# Reading a nanobody interface on sarcosine oxidase subunit gamma

The target is sarcosine oxidase subunit gamma from Hellea sp.

Target sequence: MPNLNKKTAINKYRKTFKNIEIYEGPPEEIISLSSSLNDVEAFKIKFKSIFGIYPPKPNEMKDFKDGQVLWSGQGQYFLFMNTDDQYLDTRIAKEFDGTAYSTLQSDAWATIIIEGSEIFKLLERTISLDLFNAEDYYASRTISFHVSVIVIKLNKNKVKIITPRTSSNSFLEALVQTATNVSLPCPKSGSIS

Starting nanobody sequence: QVQLQESGGGLVQAGGSLRLSCAVSGSSVSRFDMDWYRQAPGKQRELVASLEKGGSGIYADSVKGRFTITRDNAKNTVYLQMNSLKPEDTAVYYCHAQLKRSNYPEYIKNYWGQGTQVTVSS

Here is the predicted structure of the unmutated complex.
Amino acid sequence: MPNLNKKTAINKYRKTFKNIEIYEGPPEEIISLSSSLNDVEAFKIKFKSIFGIYPPKPNEMKDFKDGQVLWSGQGQYFLFMNTDDQYLDTRIAKEFDGTAYSTLQSDAWATIIIEGSEIFKLLERTISLDLFNAEDYYASRTISFHVSVIVIKLNKNKVKIITPRTSSNSFLEALVQTATNVSLPCPKSGSIS
Amino acid sequence: QVQLQESGGGLVQAGGSLRLSCAVSGSSVSRFDMDWYRQAPGKQRELVASLEKGGSGIYADSVKGRFTITRDNAKNTVYLQMNSLKPEDTAVYYCHAQLKRSNYPEYIKNYWGQGTQVTVSS
């Protein structure tokens, strides 16, 4: 009997539009971390003890040994970890010992990667933020296609978008339509019949 | 290249004080987040004090109010002042420097000293 116990939010979608590729992010666990605001220094030292780095500043993502951590709001963070540890959220909560709370949220979110040499042709029509000029690992909440998303510039050729799982298929459809449109031949001097 | 050398450890009676030093060579101490870790026999290495570049010291609960981390840029040295020492503070103490980068690369440079023994007798 086949074990069909998990479907990804957008069914491992992947499509290439000339020099733009859109695909579902790789499997990873997503943990929401909420810091206690009544002792910020206790949280910071615990965070560094656990992950080896200070917490990210506003609008920032950081790497650590076992993944990435994203600032998502005042005292709010997402952890992205590629691990099979089914007790991950419990272990993290125990280590913070009341200075922060953690919740496994992998099933609440979908991740979409936009990658390629021409992704900003798509992104400038999709995201109102100035991602082209942003530094790598810049991250922000924004509205795109009427969906509240988090956008992360991973590098000059790669952006990650985090959407609510429940909105992920409609968001993907809009994104794909826009990518199709920017990949069509332009009627100006560069037109191809 | 970058090297960290700890000194100032030793044997001290409970309630006493010690000042550890970490001399940095090969780069300016001002470029780093500076930390003190300790490792007691049979235990994992734990962070006890941290001084972010441009910031003030922050401390583990077990040492808060008793330990103070400071930086002297002119001597290119970081200090850990340890007051009201307890037998539980007995450990090898390690200086650690972490290079902070503005472009957030996947790899952070970490430098460790060789450690200095602190023994607190009851």

Every gain, loss and null result in this talk is a computed estimate, and so are the structures; nothing here has been measured.

## 1. D33Y/D35N/S50F

The first candidate carries three mutations: D33Y and D35N in CDR1, and S50F in CDR2, counting residues straight along each chain. It is far inferior to the baseline by the score, so the starting design stays.

In the baseline, binder D33 packs against target Y54, a loop residue. D35 forms a salt bridge with K48 on a target helix, and S50 hydrogen-bonds to Y54. With the three changes together, the model no longer settles on a way of docking. One plausible factor is charge: asparagine cannot replace the negative charge that D35 offers K48. The two aromatic replacements arrive at the same time, though, so the blame cannot be divided.

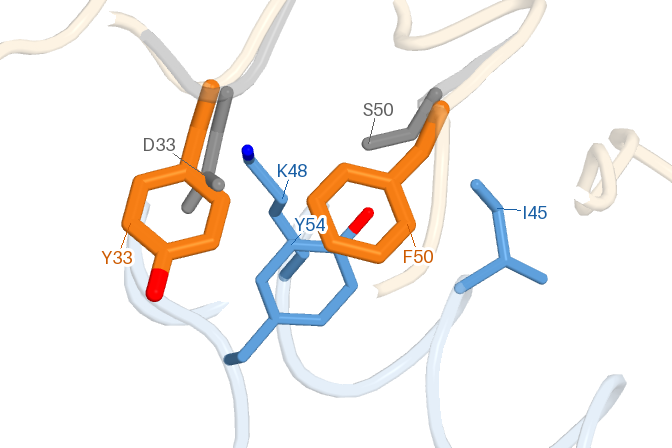
S50F and D33Y in close-up, with the old side chains gray, the new ones orange, and target residues I45, K48 and Y54 in blue. In every panel, a dashed line is a polar contact in that particular model; only those that persist from model to model count as bonds in the text.

## 2. E106D

Next comes a single mutation in CDR3, E106D. Predicted affinity is essentially unchanged, and the baseline is kept.

E106 has no lasting contact with the target, and neither does D106. The mutation shortens the side chain but preserves its negative charge. A conservative swap at a position that does not engage the target would be expected to matter little, and that fits the neutral result.

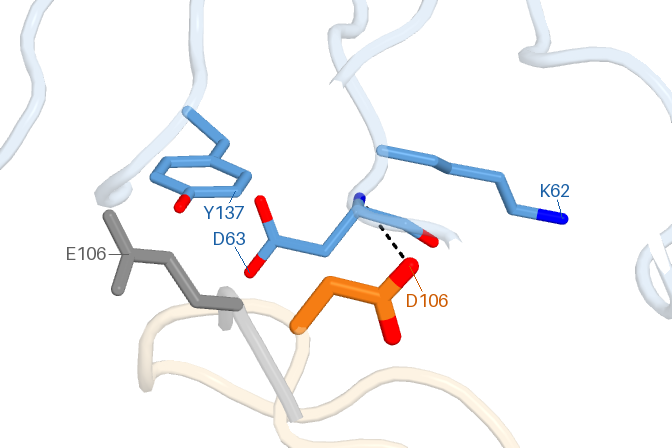
Close-up of E106D with target residues K62, D63 and Y137.

## 3. S50N/E52L/K100H

This candidate combines S50N and E52L in CDR2 with K100H in CDR3. It underperforms the baseline in silico by a wide margin and is dropped.

In the baseline, E52 does several jobs. Its side chain forms salt bridges with target lysines K44 and K57, its backbone hydrogen-bonds to Y54, and the residue also packs against Y54. S50 adds its own hydrogen bond to Y54, while K100 has no stable target contact. The triple mutant gives no dependable docked arrangement. Leucine is uncharged, so it cannot pair with the lysines, which probably contributes; the effects of S50N and K100H remain unseparated.

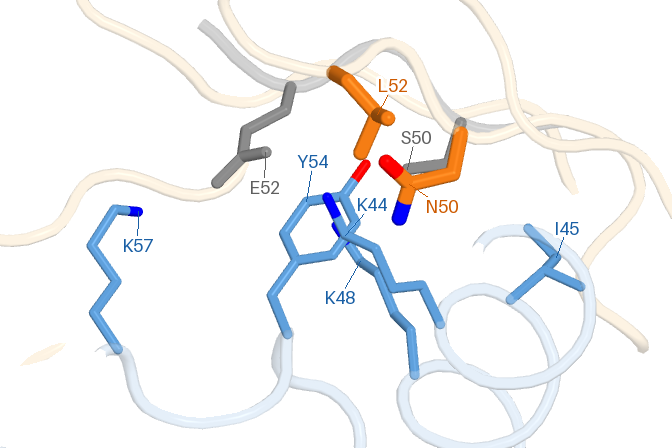
Close-up of E52L and S50N, laid onto the earlier design's pose, with target residues K44, I45, K48, Y54 and K57.

## 4. I58V

Now a single mutation in CDR2, I58V, which looks mild on paper. Predicted affinity falls sharply, and the baseline holds its place.

I58 packs against four target residues: E41, K44 and I45 on a helix, and Y54 in the neighboring loop. Valine is also hydrophobic but is one carbon smaller. With V58 the predicted complex loses its definition. A likely reading is that this contact needs the bulk of isoleucine as well as its greasiness. Because nothing else changes, the drop belongs to this mutation.

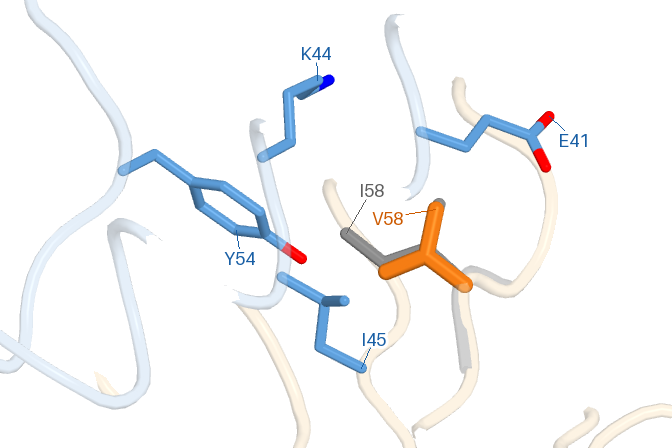
Close-up of I58V with target residues E41, K44, I45 and Y54.

## 5. E52Q/G57H/Y59M

Three CDR2 mutations come together here: E52Q, G57H and Y59M. By the score, the candidate is far inferior, and the baseline is unchanged.

E52 again brings its salt bridges to K44 and K57 and its contacts with Y54. The other two positions matter less in the baseline model: G57 only grazes target E41, and Y59 only grazes I45. The new combination leaves the docking unresolved. Glutamine is close to glutamate in size and still polar, but it is neutral, so loss of charge beside the lysines is a reasonable suspect. The trial does not isolate it from the other two changes.

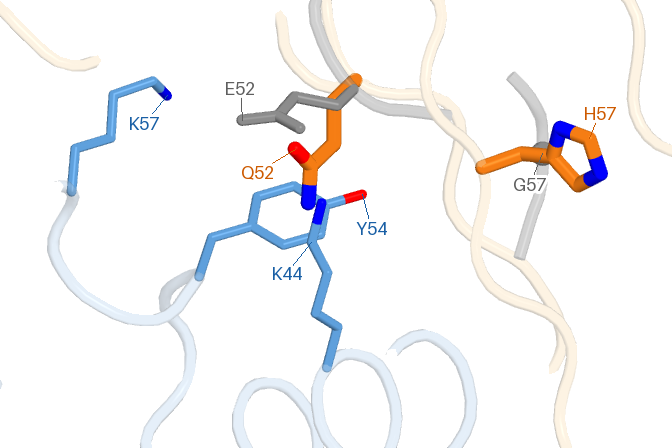
Close-up of E52Q and G57H, laid onto the earlier design's pose, with target residues K44, Y54 and K57.

## 6. I58E

Position 58 returns, this time with a charged residue: I58E, alone. Predicted affinity is much lower than the baseline's, so isoleucine remains.

The contacts at stake are the same: I58 against E41, K44, I45 and Y54. With glutamate there, the model finds no trustworthy placement. The surroundings include a lysine that might welcome a negative charge, but also a glutamate that would repel one and an isoleucine that offers it nothing. Putting a charge into a largely hydrophobic contact probably costs more than it returns.

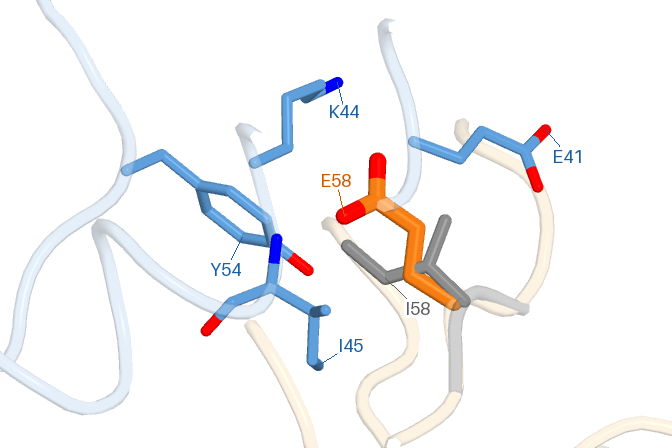
Close-up of I58E, laid onto the earlier design's pose, with target residues E41, K44, I45 and Y54.

## 7. Y104S

The next candidate has one CDR3 mutation, Y104S. It outperforms the baseline in silico, a plain gain, and becomes the new baseline.

Y104 packs against target Y137, which lies on a strand. S104 is far smaller and keeps only a glancing contact with that tyrosine. On contacts alone, one would expect a loss, so the listed interactions do not explain the improvement. What the trial does show is that a large aromatic side chain at 104 is not required for a good prediction.

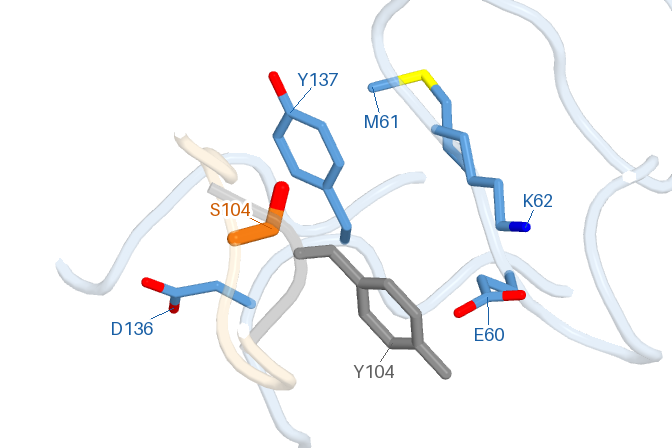
Close-up of Y104S with target residues E60, M61, K62, D136 and Y137.

## 8. E52I/Y59D/I108V

Working from the S104 baseline, this candidate adds E52I and Y59D in CDR2 and I108V in CDR3. Predicted affinity decreases severely, and the baseline stays.

In the current model, E52 forms its salt bridge with K44 alone, while keeping its backbone hydrogen bond to Y54 and its packing there. Y59 grazes I45, and I108 lightly touches I53 and D63. The combined changes leave no reliable interface. Isoleucine removes the charge that pairs with K44, a likely handicap, but Y59D and I108V may also contribute.

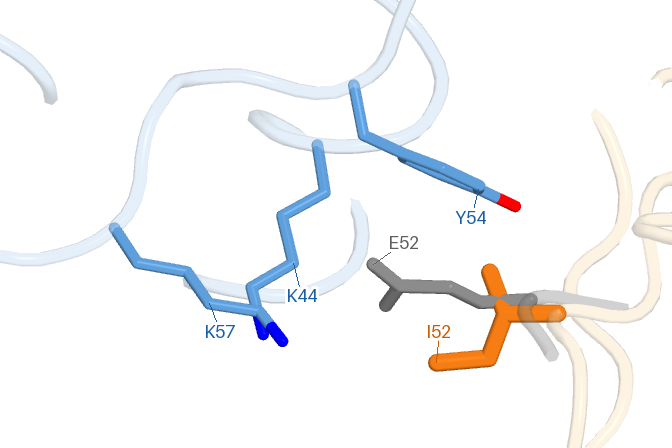
Close-up of E52I with target residues K44, Y54 and K57.

## 9. I108R

I108R now appears by itself in CDR3. The candidate is inferior by the score, clearly though not drastically, and is not carried forward.

I108 makes only light contact with I53 and D63. R108 packs against D63, so a positive side chain now sits beside a negative one, which ought to look attractive. In addition, binder K100 no longer sits close to the like-charged K62, which should be a relief if anything. These contacts do not account for the lower rank. The lesson is modest: a new contact between opposite charges does not guarantee a better prediction.

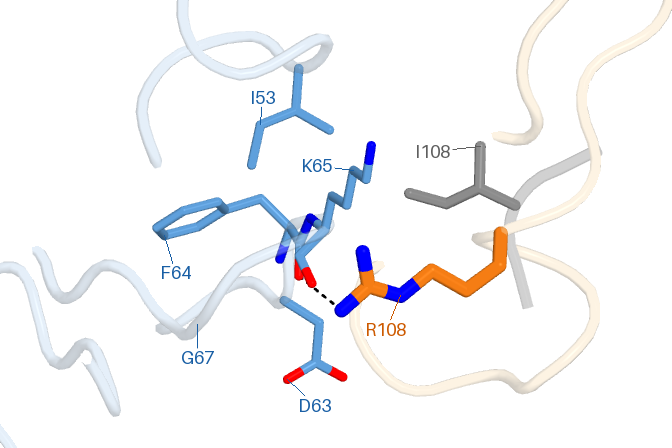
Close-up of I108R with target residues I53, D63, F64, K65 and G67.

## 10. E52F/S56R/S104Y

This candidate joins E52F and S56R in CDR2 with S104Y in CDR3, the last of which restores the starting residue. It underperforms heavily in silico, and the baseline keeps S104.

E52 again supplies the salt bridge to K44 and the contacts with Y54. S56 has no steady contact, and S104 barely meets Y137. After the changes, the docking is no longer well defined. Phenylalanine is large and aromatic but has no charge to offer K44, which may be part of the problem. S56R also adds a positive charge, and the trial cannot separate the three effects.

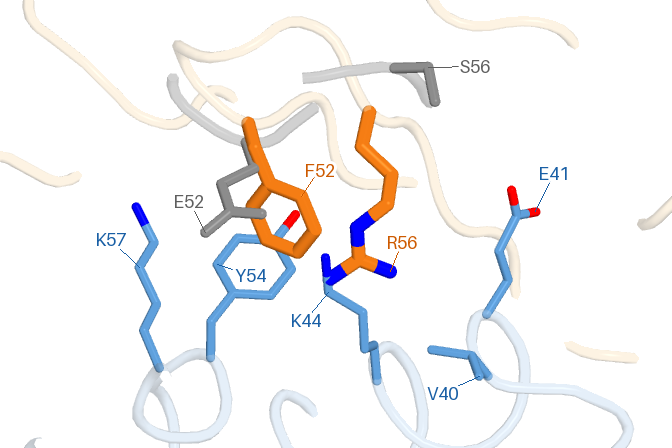
Close-up of E52F and S56R, laid onto the earlier design's pose, with target residues V40, E41, K44, Y54 and K57.

## 11. D33N/L51V/I58F

Here D33N in CDR1 is combined with L51V and I58F in CDR2. Predicted affinity is far lower, and the baseline is retained.

D33 packs against Y54, L51 brushes the same tyrosine, and I58 fills its familiar place among E41, K44, I45 and Y54. None of these contacts survives in a pose the model supports. Phenylalanine is hydrophobic but bulkier than isoleucine, so it may fit poorly at 58. That remains a suspicion, since two other positions change as well.

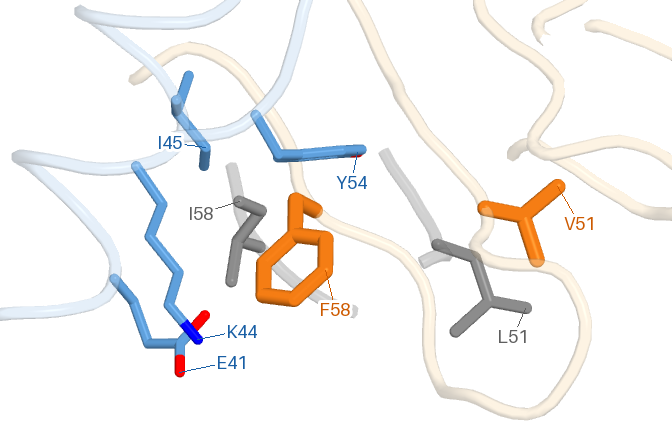
Close-up of I58F and L51V with target residues E41, K44, I45 and Y54.

## 12. S50T/E52R/P105D

The next set is S50T and E52R in CDR2, plus P105D in CDR3. The candidate is far inferior by the score, and the baseline goes on unchanged.

S50 hydrogen-bonds to Y54, E52 pairs with K44, and P105 lightly touches D63 and Y137. The mutant has no well-supported arrangement on the target. E52R reverses the charge facing K44, turning attraction into likely repulsion, while P105D brings a negative charge near D63. Both are unfavorable on simple electrostatics, but their shares cannot be told apart.

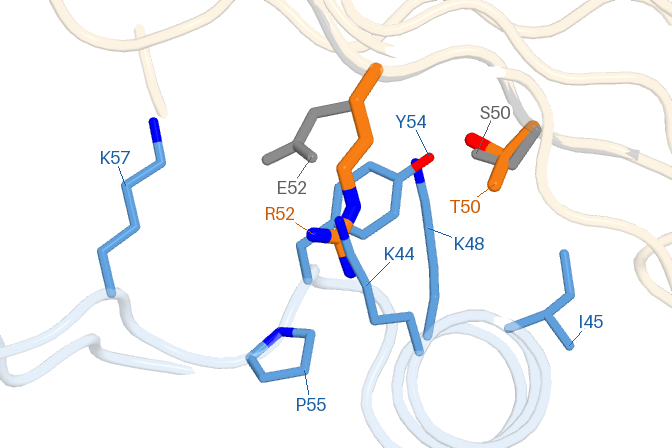
Close-up of E52R and S50T, laid onto the earlier design's pose, with target residues K44, I45, K48, Y54, P55 and K57.

## 13. S50I/E52M/I58T

Three CDR2 mutations follow: S50I, E52M and I58T. Predicted affinity drops by a large amount, and the baseline survives.

All three baseline residues have established roles: S50 hydrogen-bonds to Y54, E52 pairs with K44, and I58 packs across the helix and Y54. Together, the replacements leave the model without a convincing complex. The chemistry is largely swapped around, with hydrophobic side chains replacing polar or charged ones at 50 and 52, and a smaller, more polar one at 58. That mismatch is a fair inference for the set, not for any single member.

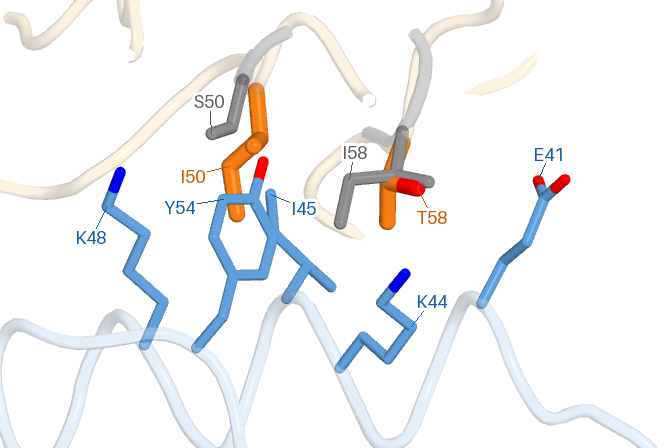
Close-up of I58T and S50I, laid onto the earlier design's pose, with target residues E41, K44, I45, K48 and Y54.

## 14. E52V

E52V is tested alone. The candidate is far inferior to the baseline by the score, so glutamate stays.

This is the isolated test that the earlier combinations lacked. E52 has its salt bridge with K44, its backbone hydrogen bond to Y54 and its packing there; with V52, the predicted docking falls apart. Valine has no charge to pair with K44, which is the simplest explanation for the fall.

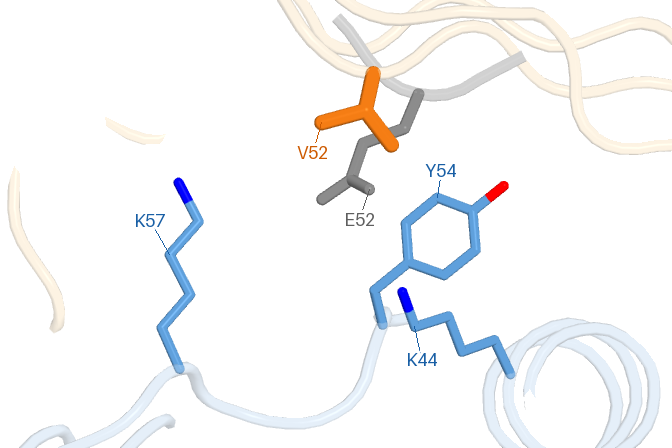
Close-up of E52V with target residues K44, Y54 and K57.

## 15. N110K

Late in CDR3, N110K is a single mutation. Its predicted affinity is lower than the baseline's, a plain loss, and N110 remains.

N110 has no steady contact with the target. K110 gains only a faint touch on G52, a loop residue. Meanwhile, the side chain of binder Q98 loses its hydrogen bond to the backbone of that same glycine. Trading a hydrogen bond for a marginal contact plausibly explains the decline.

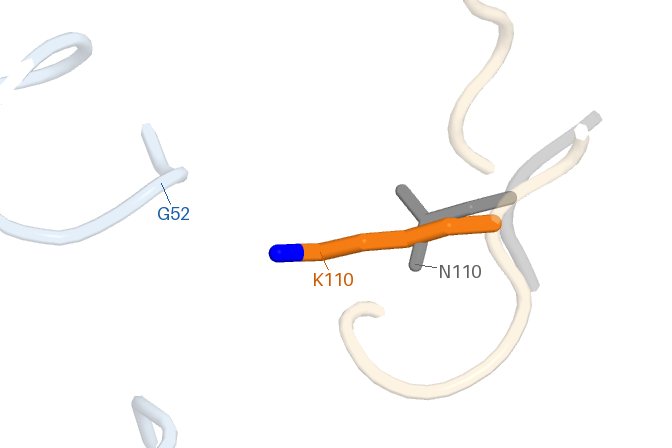
Close-up of N110K with target residue G52.

## 16. I58L/S102G/P105Y

This candidate combines I58L in CDR2 with S102G and P105Y in CDR3. It is superior by the score, a plain gain, and becomes the baseline.

L58 packs against the same four residues as I58 did: E41, K44, I45 and Y54. G102, like S102, has no steady contact. The visible change is at 105, where proline only brushed D63 and Y137. Y105 makes a backbone hydrogen bond to D63 and packs against D63, F64 and K65. The larger aromatic side chain probably helps by covering more of the target, but the three mutations are never separated.

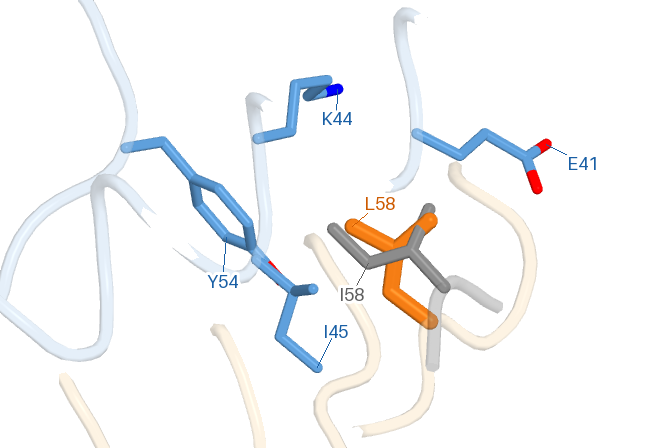
Close-up of I58L with target residues E41, K44, I45 and Y54.

## The overall best design

The last candidate is the overall best. It differs from the start by I58L, S102G, Y104S and P105Y, and its predicted affinity is far higher, though confidence in its modelled interface is only moderate.

Final nanobody sequence: QVQLQESGGGLVQAGGSLRLSCAVSGSSVSRFDMDWYRQAPGKQRELVASLEKGGSGLYADSVKGRFTITRDNAKNTVYLQMNSLKPEDTAVYYCHAQLKRGNSYEYIKNYWGQGTQVTVSS

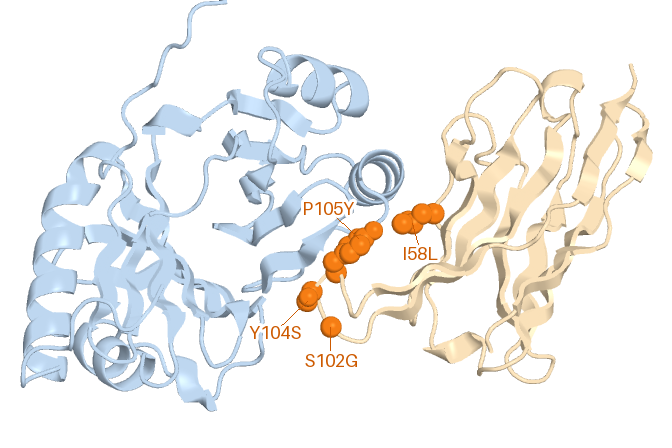
The whole final complex, with the target pale blue, the binder pale orange, and the side chains that differ from the start shown as orange spheres.

## What this target wants from a binder

The predictions favor a CDR2 built around two positions. Position 52 wants a negative charge facing K44: valine alone fails badly, and every other replacement tried, always in company, does no better. Position 58 wants a hydrophobic side chain of about isoleucine's or leucine's size. Valine and glutamate each fail alone; phenylalanine and threonine fail only within combinations, so the case against them is weaker.

Around these, the predictions favor keeping D35 opposite K48, and D33 and S50 beside Y54. Their replacements were always tested in groups, so their individual importance is unproven. L47, which packs against I45, K48 and S49, was never varied.

In CDR3, a small residue at 104 is favored over tyrosine, for reasons the contacts do not reveal. Tyrosine at 105 looks promising against D63, F64 and K65, with its credit still shared. Q98 is worth protecting for its hydrogen bond to G52, and N103 for its contacts along the strand from E60 to D63, although neither was mutated.

The things to avoid are losing the negative charge at 52, trimming or charging position 58, and adding a positive residue at 108 or 110. Position 106 tolerates aspartate in place of glutamate, but that says nothing about bolder changes there.